# A nanobody against a bacterial nucleotidyltransferase domain protein

The surface covered by this nanobody (VHH) was mostly helical, with hydrophobic side chains lying among acidic and basic ones. It belonged to a bacterial polymerase beta nucleotidyltransferase domain-containing protein. All structures and binding effects described here were computed, and none was measured in an experiment.

Target sequence: MDVDVQTEKKMKDQIIQIATQYHLQVIYAFGSRAKDALDLIEGRIECLTSTSSDLDIGVKPERPLTVEEKVEIAIFFEDLFNVPRVDVVVIPEAPIFLALEIVTGEILYKQDATYEAEYQLYIMRRAAELIPYERVKQEMILGL

Starting nanobody: EVQLVESGGGLVQAGGSLRLSCVASGIDFSRSFLAWYRQPPGNERDWVATIYRDLTDYADSVKGRFTVSRDNAKNTLYLQMNSLEPEDTATYYCWDVKTMIWGQGTLVTVSS

Backbone model:
Amino acid sequence: MDVDVQTEKKMKDQIIQIATQYHLQVIYAFGSRAKDALDLIEGRIECLTSTSSDLDIGVKPERPLTVEEKVEIAIFFEDLFNVPRVDVVVIPEAPIFLALEIVTGEILYKQDATYEAEYQLYIMRRAAELIPYERVKQEMILGL
Amino acid sequence: EVQLVESGGGLVQAGGSLRLSCVASGIDFSRSFLAWYRQPPGNERDWVATIYRDLTDYADSVKGRFTVSRDNAKNTLYLQMNSLEPEDTATYYCWDVKTMIWGQGTLVTVSS
Repeated sequence: MDVDVQTEKKMKDQIIQIATQYHLQVIYAFGSRAKDALDLIEGRIECLTSTSSDLDIGVKPERPLTVEEKVEIAIFFEDLFNVPRVDVVVIPEAPIFLALEIVTGEILYKQDATYEAEYQLYIMRRAAELIPYERVKQEMILGL
Repeated sequence: EVQLVESGGGLVQAGGSLRLSCVASGIDFSRSFLAWYRQPPGNERDWVATIYRDLTDYADSVKGRFTVSRDNAKNTLYLQMNSLEPEDTATYYCWDVKTMIWGQGTLVTVSS
């Protein structure tokens, strides 16, 4: 097994291990570095480029995470991706439009494919129903 | 600059069909979360349909009658409306989640 294939398998196994340890049902990468993170895990690139941009990770746990658990997950992904900082967002705790951005990102892990698809649709439906109210709020703030 | 331009509205008899278009510029269309909304006369805007990649969802009132689709090469979002009813009368808007920009709308009137 060459080094790239063995490294790819190790990364995927490590993601499965962290998801199992913290009971994470889905893990997404979102934001500007999401595609690069997926490409690294899939073996399409060998490393992430150096940059000042944070890597953004969203998780859907079965139960609330403690602050300590969130920090541990962030450190895990910092080490896995060899980046200086990972921001971890717990999707149920996020504002709905941030939750939408997260679930429309790149899927790094899903415990169950049907559940992941249903969760995406749930967030999309919730966000879509609230868009008219968010626009009115923004117009009021901006004086439009 | 981001712009969304709806077209294809008009007068149609109940039971008829109409296809709306929304041409987008200034956005990464293939990766956008896009939606159709409608505002009946004297009422608030209501969500109609959403598309992201291969995923679609519909309001209960239009499910089975309306189909949302997109053409990434033309940066165009579509709404195919079949079996139209008078209560479908509204100004129809497209919306992009990332920019939070609305188009100017296109009026659909369904006569009985």

Residues are numbered sequentially along each chain, without an antibody numbering scheme. Mutations always refer to the binder. Each mutant was built on and compared with the reference, meaning the best design up to that point. The first reference was the starting nanobody, for which no reliable binding pose was predicted.

## CDR2 and CDR3 on the helical face

L55R, in CDR2, was predicted to be strongly beneficial. The binder now took up a confident pose, in which R55 formed a salt bridge with target E116, lay against A117 and Q120, and hydrogen-bonded to Q120. Arginine offers a long stem for packing and a charged tip that donates hydrogen bonds, whereas leucine can only pack. That combination probably helped fix the binder's position. This mutant became the reference.

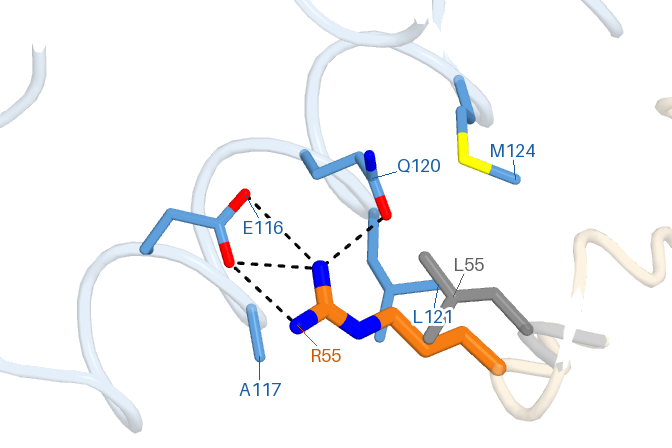
L55R is shown near target E116, A117, Q120, L121 and M124, with the old side chain gray, the new one orange and target residues blue. Here and below, any dashes link polar atoms that lie close in one sampled model; the text goes by what most predictions agree on, which may be fewer bonds.

T56R in CDR2, combined with V97F in CDR3, came out ahead in the prediction. Position 56 only grazed target L121, whether it held threonine or arginine. At position 97, valine had packed against target L100, and the larger phenylalanine also reached A127, A128 and I131. Fuller coverage of this hydrophobic patch was a plausible explanation, although neither mutation was tested alone. Both were carried forward.

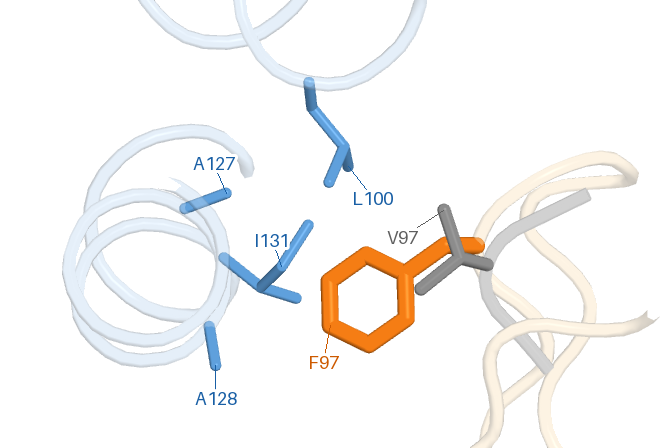
V97F is shown with target L100, A127, A128 and I131.

The next mutant paired Y58S in CDR2 with M100W in CDR3 and was predicted to be helpful. Position 58 kept its hydrogen bond to target R125, which used the binder's backbone and so did not require tyrosine. Methionine at position 100 had only brushed target I131, while tryptophan packed against the target's F97, I131 and E134.

Elsewhere, binder F33 gained contact with target T104, binder R45 with target R135, and binder R53 formed a salt bridge with target E106. The binder's own F97 moved off target A128 and I131. The broad tryptophan ring may have driven the gain, but this pair could not establish that. Both mutations entered the reference.

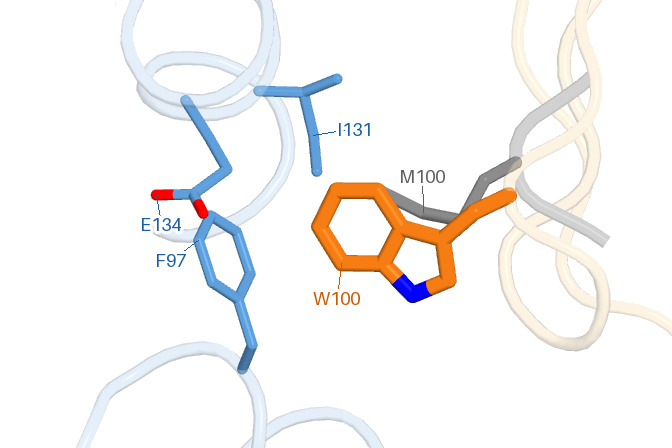
M100W is shown with target F97, I131 and E134.

## The polar contacts of CDR2

R55F was predicted to be strongly deleterious. Phenylalanine could supply neither the salt bridge to target E116 nor the hydrogen bond to Q120, and it settled against T114, A117 and L121 in a shifted pose. New polar contacts appeared, but binder F33, Y37 and W47 lost their packing on target L100, I131 and E129, respectively. Binder R53 also came near the like charge of target K110. Arginine therefore seemed to help align the whole interface, and it was retained.

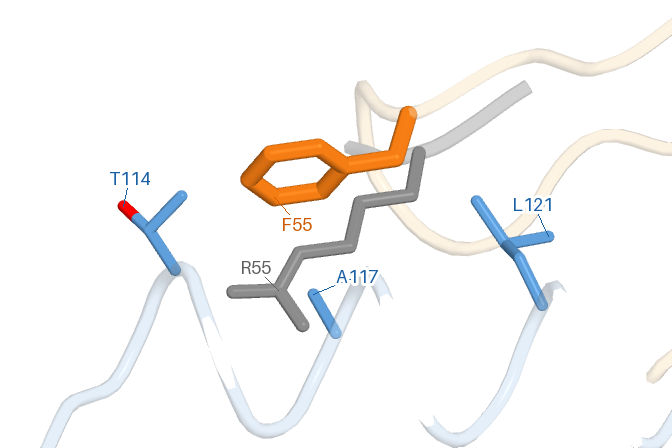
R55F is shown with target T114, A117 and L121, with the old binder laid onto the new pose.

For R53K with S58N, both in CDR2, the predicted effect was neutral. Lysine made no stable target contact, so the salt bridge from position 53 to target E106 disappeared. Asparagine preserved the backbone hydrogen bond to target R125, and binder K63 no longer sat close to that residue's like charge. The lost bridge may have mattered little, or reduced repulsion may have offset it. The reference was unchanged.

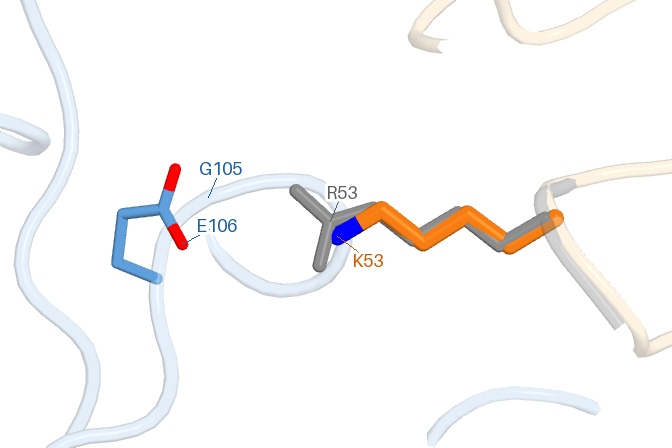
R53K is shown beside target G105 and E106.

D57T, also in CDR2, came out behind in the prediction. Aspartate had formed a salt bridge with target R125, whereas the uncharged threonine packed against L121. Binder Y52 lost its packing on target Q120, and binder F97 traded target E101 for A128 and I131. Because only one residue had been mutated, this comparison supported keeping D57, probably for its charge pairing with R125.

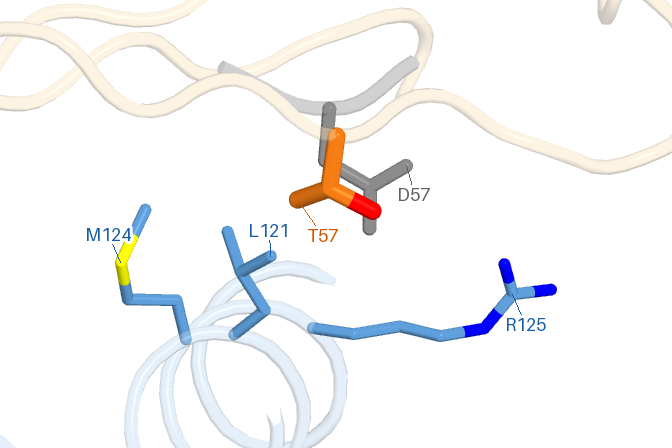
D57T is shown with target L121, M124 and R125.

## Aromatic side chains and their neighbours

Two CDR3 mutations, W95F and F97L, were together predicted to be harmful. Phenylalanine at position 95 still packed against target I131, as tryptophan had. Leucine at position 97 only skimmed target L100 and I131, where phenylalanine had rested on L100 and E101. The salt bridge between binder R53 and target E106 was also lost. The smaller side chains probably filled the interface less well, and neither was kept.

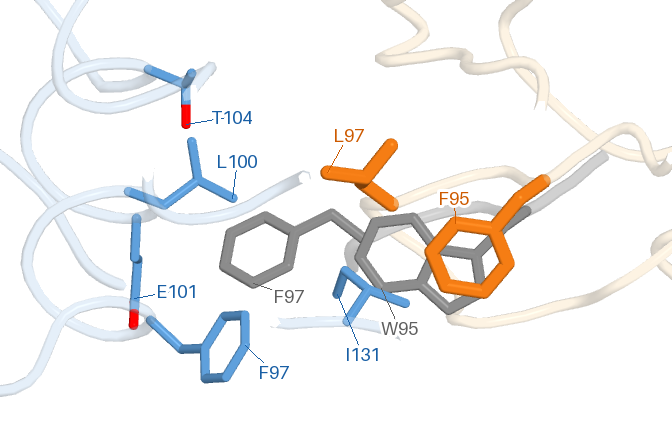
W95F and F97L are shown with target F97, L100, E101, T104 and I131.

At the same positions, W95Q with F97I was predicted to be deleterious. The polar glutamine made only slight contact with target I131, and isoleucine packed on A128 and I131 in place of L100 and E101. Binder K98 gained a hydrogen bond and packing with target T104, but binder F33, R45 and R53 lost their contacts with target T104, R135 and E106, respectively. Broad rings appeared to suit this patch better, though the paired mutations left each position's share unclear.

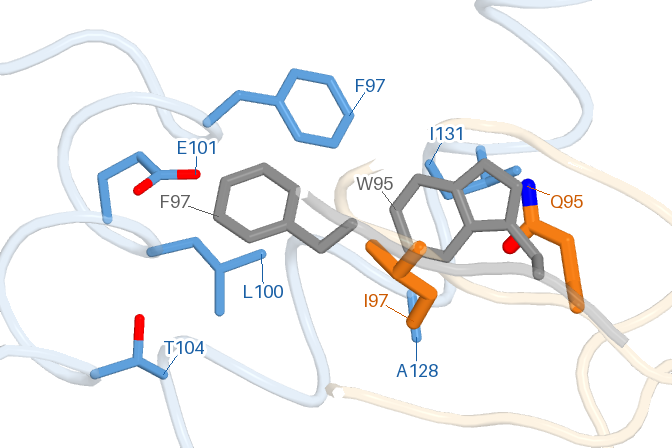
W95Q and F97I are shown with target F97, L100, E101, T104, A128 and I131.

The mutant carrying Y52L in CDR2 and W100M in CDR3 fell behind the reference in the prediction. Tyrosine had hydrogen-bonded to the backbone of target T104 and packed against T104, Q120 and M124. Leucine kept the packing on T104 and M124, but it lacked a hydroxyl for the bond and no longer reached Q120. Methionine gave up tryptophan's contacts and merely grazed target Q138. Either loss could have accounted for the result.

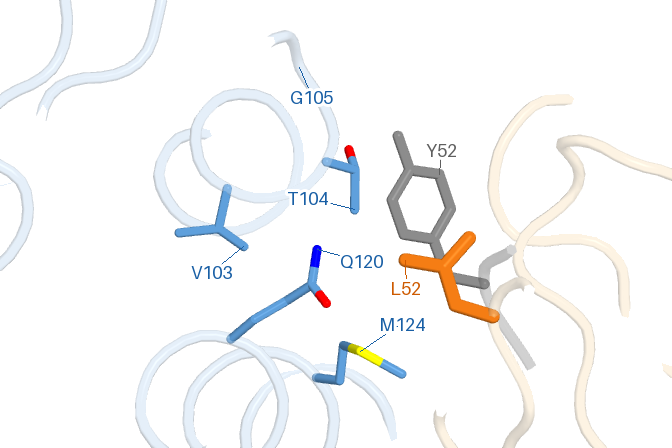
Y52L is shown with target V103, T104, G105, Q120 and M124.

F33Y in CDR1, together with W95I in CDR3, was predicted to be very harmful. Phenylalanine at position 33 had packed against target L100, T104 and M124. Tyrosine added a hydrogen bond to the M124 backbone but lost T104, while isoleucine at position 95 made only glancing contact with target I131. Binder W47 also came away from target E129. The new hydrogen bond apparently could not make up for the poorer packing.

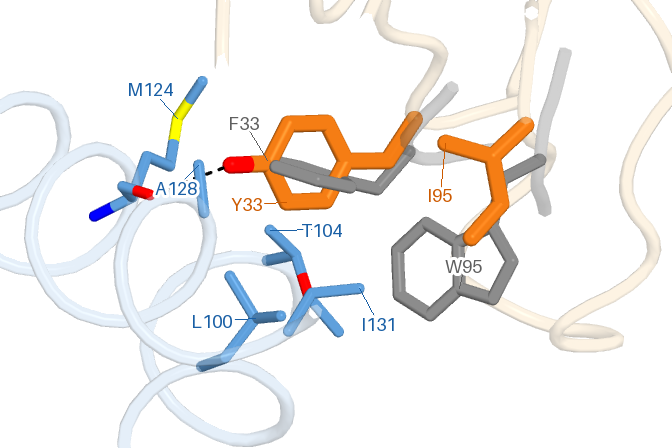
F33Y and W95I are shown with target L100, T104, M124, A128 and I131.

## Across the interface from CDR2 to CDR3

R55T was predicted to be deleterious. Threonine only brushed target Q120, L121 and M124, without arginine's salt bridge to E116 or its hydrogen bond to Q120. Binder R45 and D57 gained packing on target P132 and L121, respectively, while binder F33 lost target T104. Polarity alone seemed insufficient here, presumably because threonine had neither the reach nor the charge of arginine.

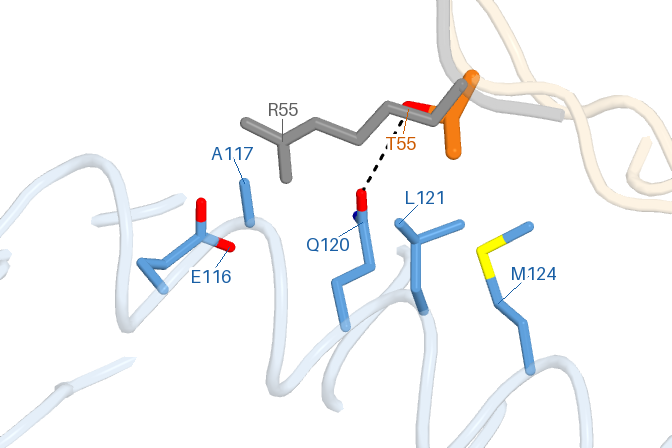
R55T is shown with target E116, A117, Q120, L121 and M124.

Combining F33Y with F97L gave a mutant that came out behind in the prediction. This time tyrosine kept its packing on target L100, T104 and M124 while adding the hydrogen bond to the M124 backbone. Leucine packed against target L100 and E101, just as phenylalanine had. The contacts did not explain the outcome, and both phenylalanines stayed in the reference.

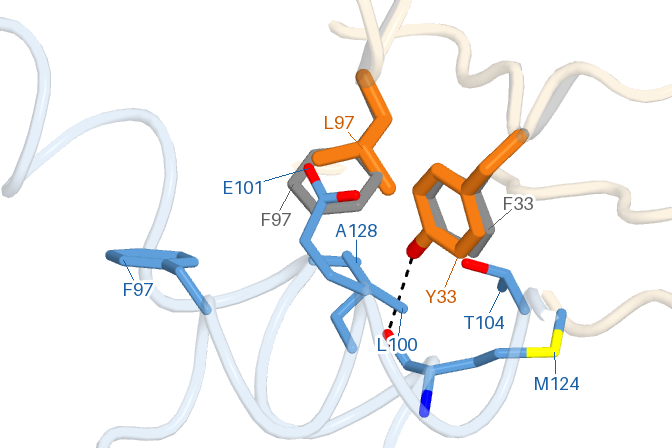
F33Y and F97L are shown with target F97, L100, E101, T104, M124 and A128.

For R55M with W95F, the prediction was a strongly harmful effect. Methionine packed against target A117 and E118 but made neither of arginine's polar contacts, while position 95 stayed on target I131. The pose shifted, and binder F33, Y37 and W47 lost the same packing as in the R55F mutant. That resemblance suggested that a long but uncharged side chain could not replace arginine, although W95F may also have contributed.

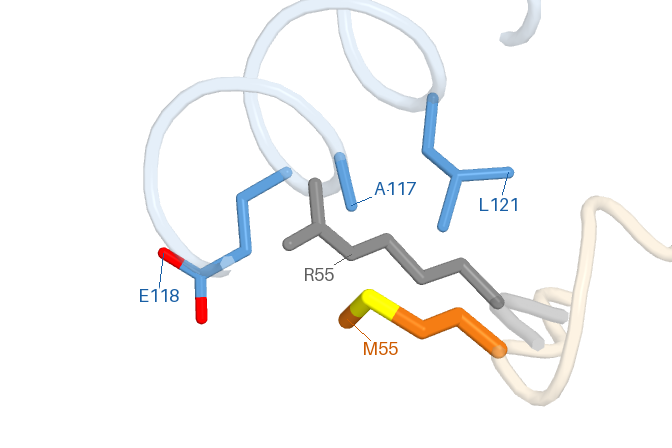
R55M is shown with target A117, E118 and L121, with the old binder laid onto the new pose.

W100I, alone in CDR3, was predicted to be harmful. Isoleucine packed against target M140, leaving the site on target F97, I131 and E134 that tryptophan had covered. Binder F33 and R45 also lost contact with target T104 and R135, respectively. Since isoleucine is itself hydrophobic, the result suggested that the size and flat shape of tryptophan mattered.

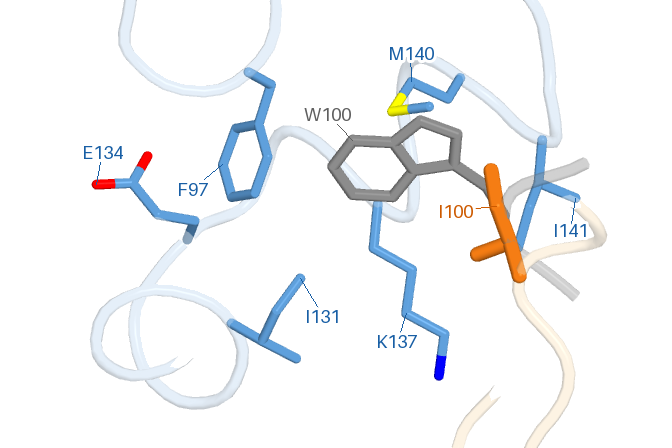
W100I is shown with target F97, I131, E134, K137, M140 and I141.

The single mutation W100E also came out behind in the prediction. Glutamate made no lasting contact with the target, and binder F33 and W102 lost their packing on target T104 and R135, respectively. A carboxylate was probably a poor match for a site built from hydrophobic side chains and the acidic target E134. As with methionine and isoleucine, the surface covered by tryptophan was given up.

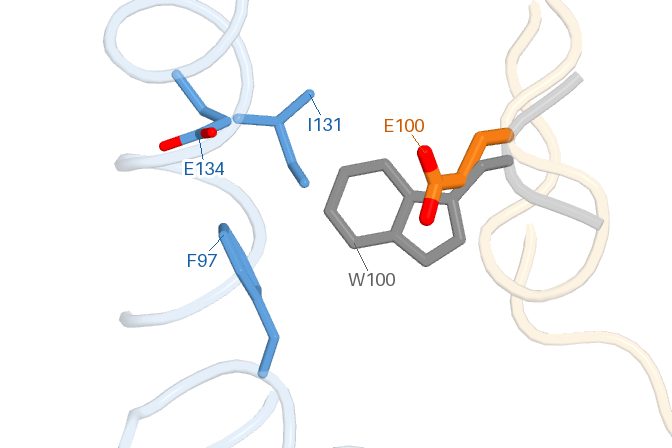
W100E is shown with target F97, I131 and E134.

Reversing the CDR2 charges with R55D and D57K was predicted to be severely deleterious. The binder no longer had a dependable pose, so no new contacts could be assigned. In the reference, R55 had paired with target E116 and D57 with target R125. In that geometry the reversals would have put like charges together at both sites, a likely reason for the result.

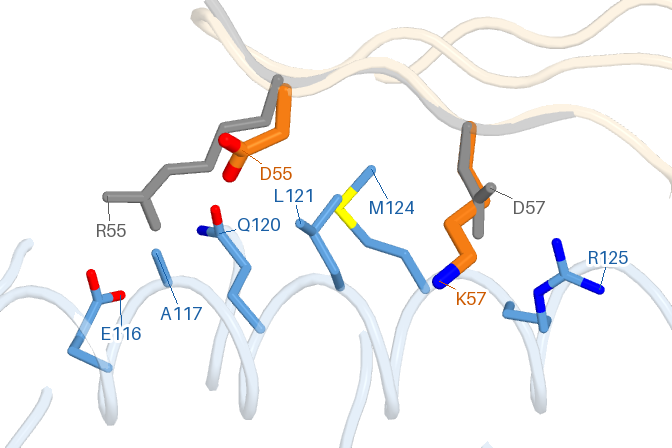
R55D and D57K are shown with target E116, A117, Q120, L121, M124 and R125, with the mutant laid onto the earlier design's pose.

## The complex as a whole

The best design carried L55R, T56R, Y58S, V97F and M100W. It came out far ahead of the starting nanobody in the prediction, with a confidently modelled interface.

Final nanobody: EVQLVESGGGLVQAGGSLRLSCVASGIDFSRSFLAWYRQPPGNERDWVATIYRDRRDSADSVKGRFTVSRDNAKNTLYLQMNSLEPEDTATYYCWDFKTWIWGQGTLVTVSS

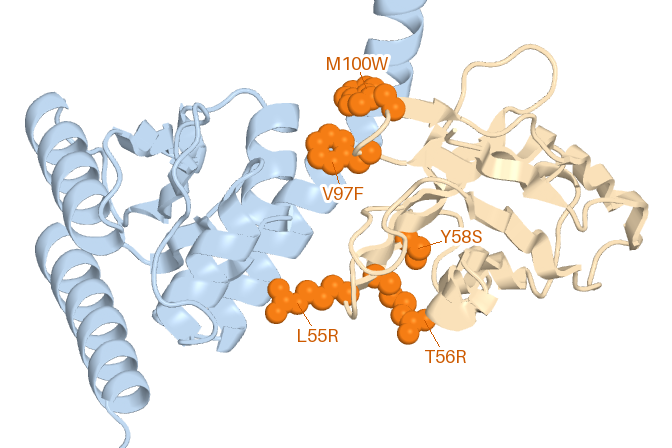
The whole final complex is shown with the target pale blue, the binder pale orange and the side chains that differ from the start as orange spheres.

The predictions favored matched charges in CDR2: arginine at binder position 55 for target E116 and Q120, and aspartate at 57 for target R125. They also favored tryptophan at binder position 100, spread over target F97, I131 and E134. Single mutations supported each of these choices.

Evidence from paired mutations favored further aromatic side chains: binder F33 and F97 around target L100, W95 on target I131, and Y52 bonded to the target T104 backbone. Binder positions 53 and 58 tolerated a joint change. The framework contributed modelled contacts that were never tested by mutation, including binder Y37, W47 and W102 along the helix from target R125 to R135, and a salt bridge from binder D60 to target R125.

The changes to avoid, according to the predictions, were removing or reversing the charges at 55 and 57, replacing the large rings with smaller or polar side chains, and adding a hydroxyl at 33, at least in the combinations tried. Overall, they favored a binder that laid broad aromatic rings on the target's hydrophobic patch and held its position with complementary charges alongside.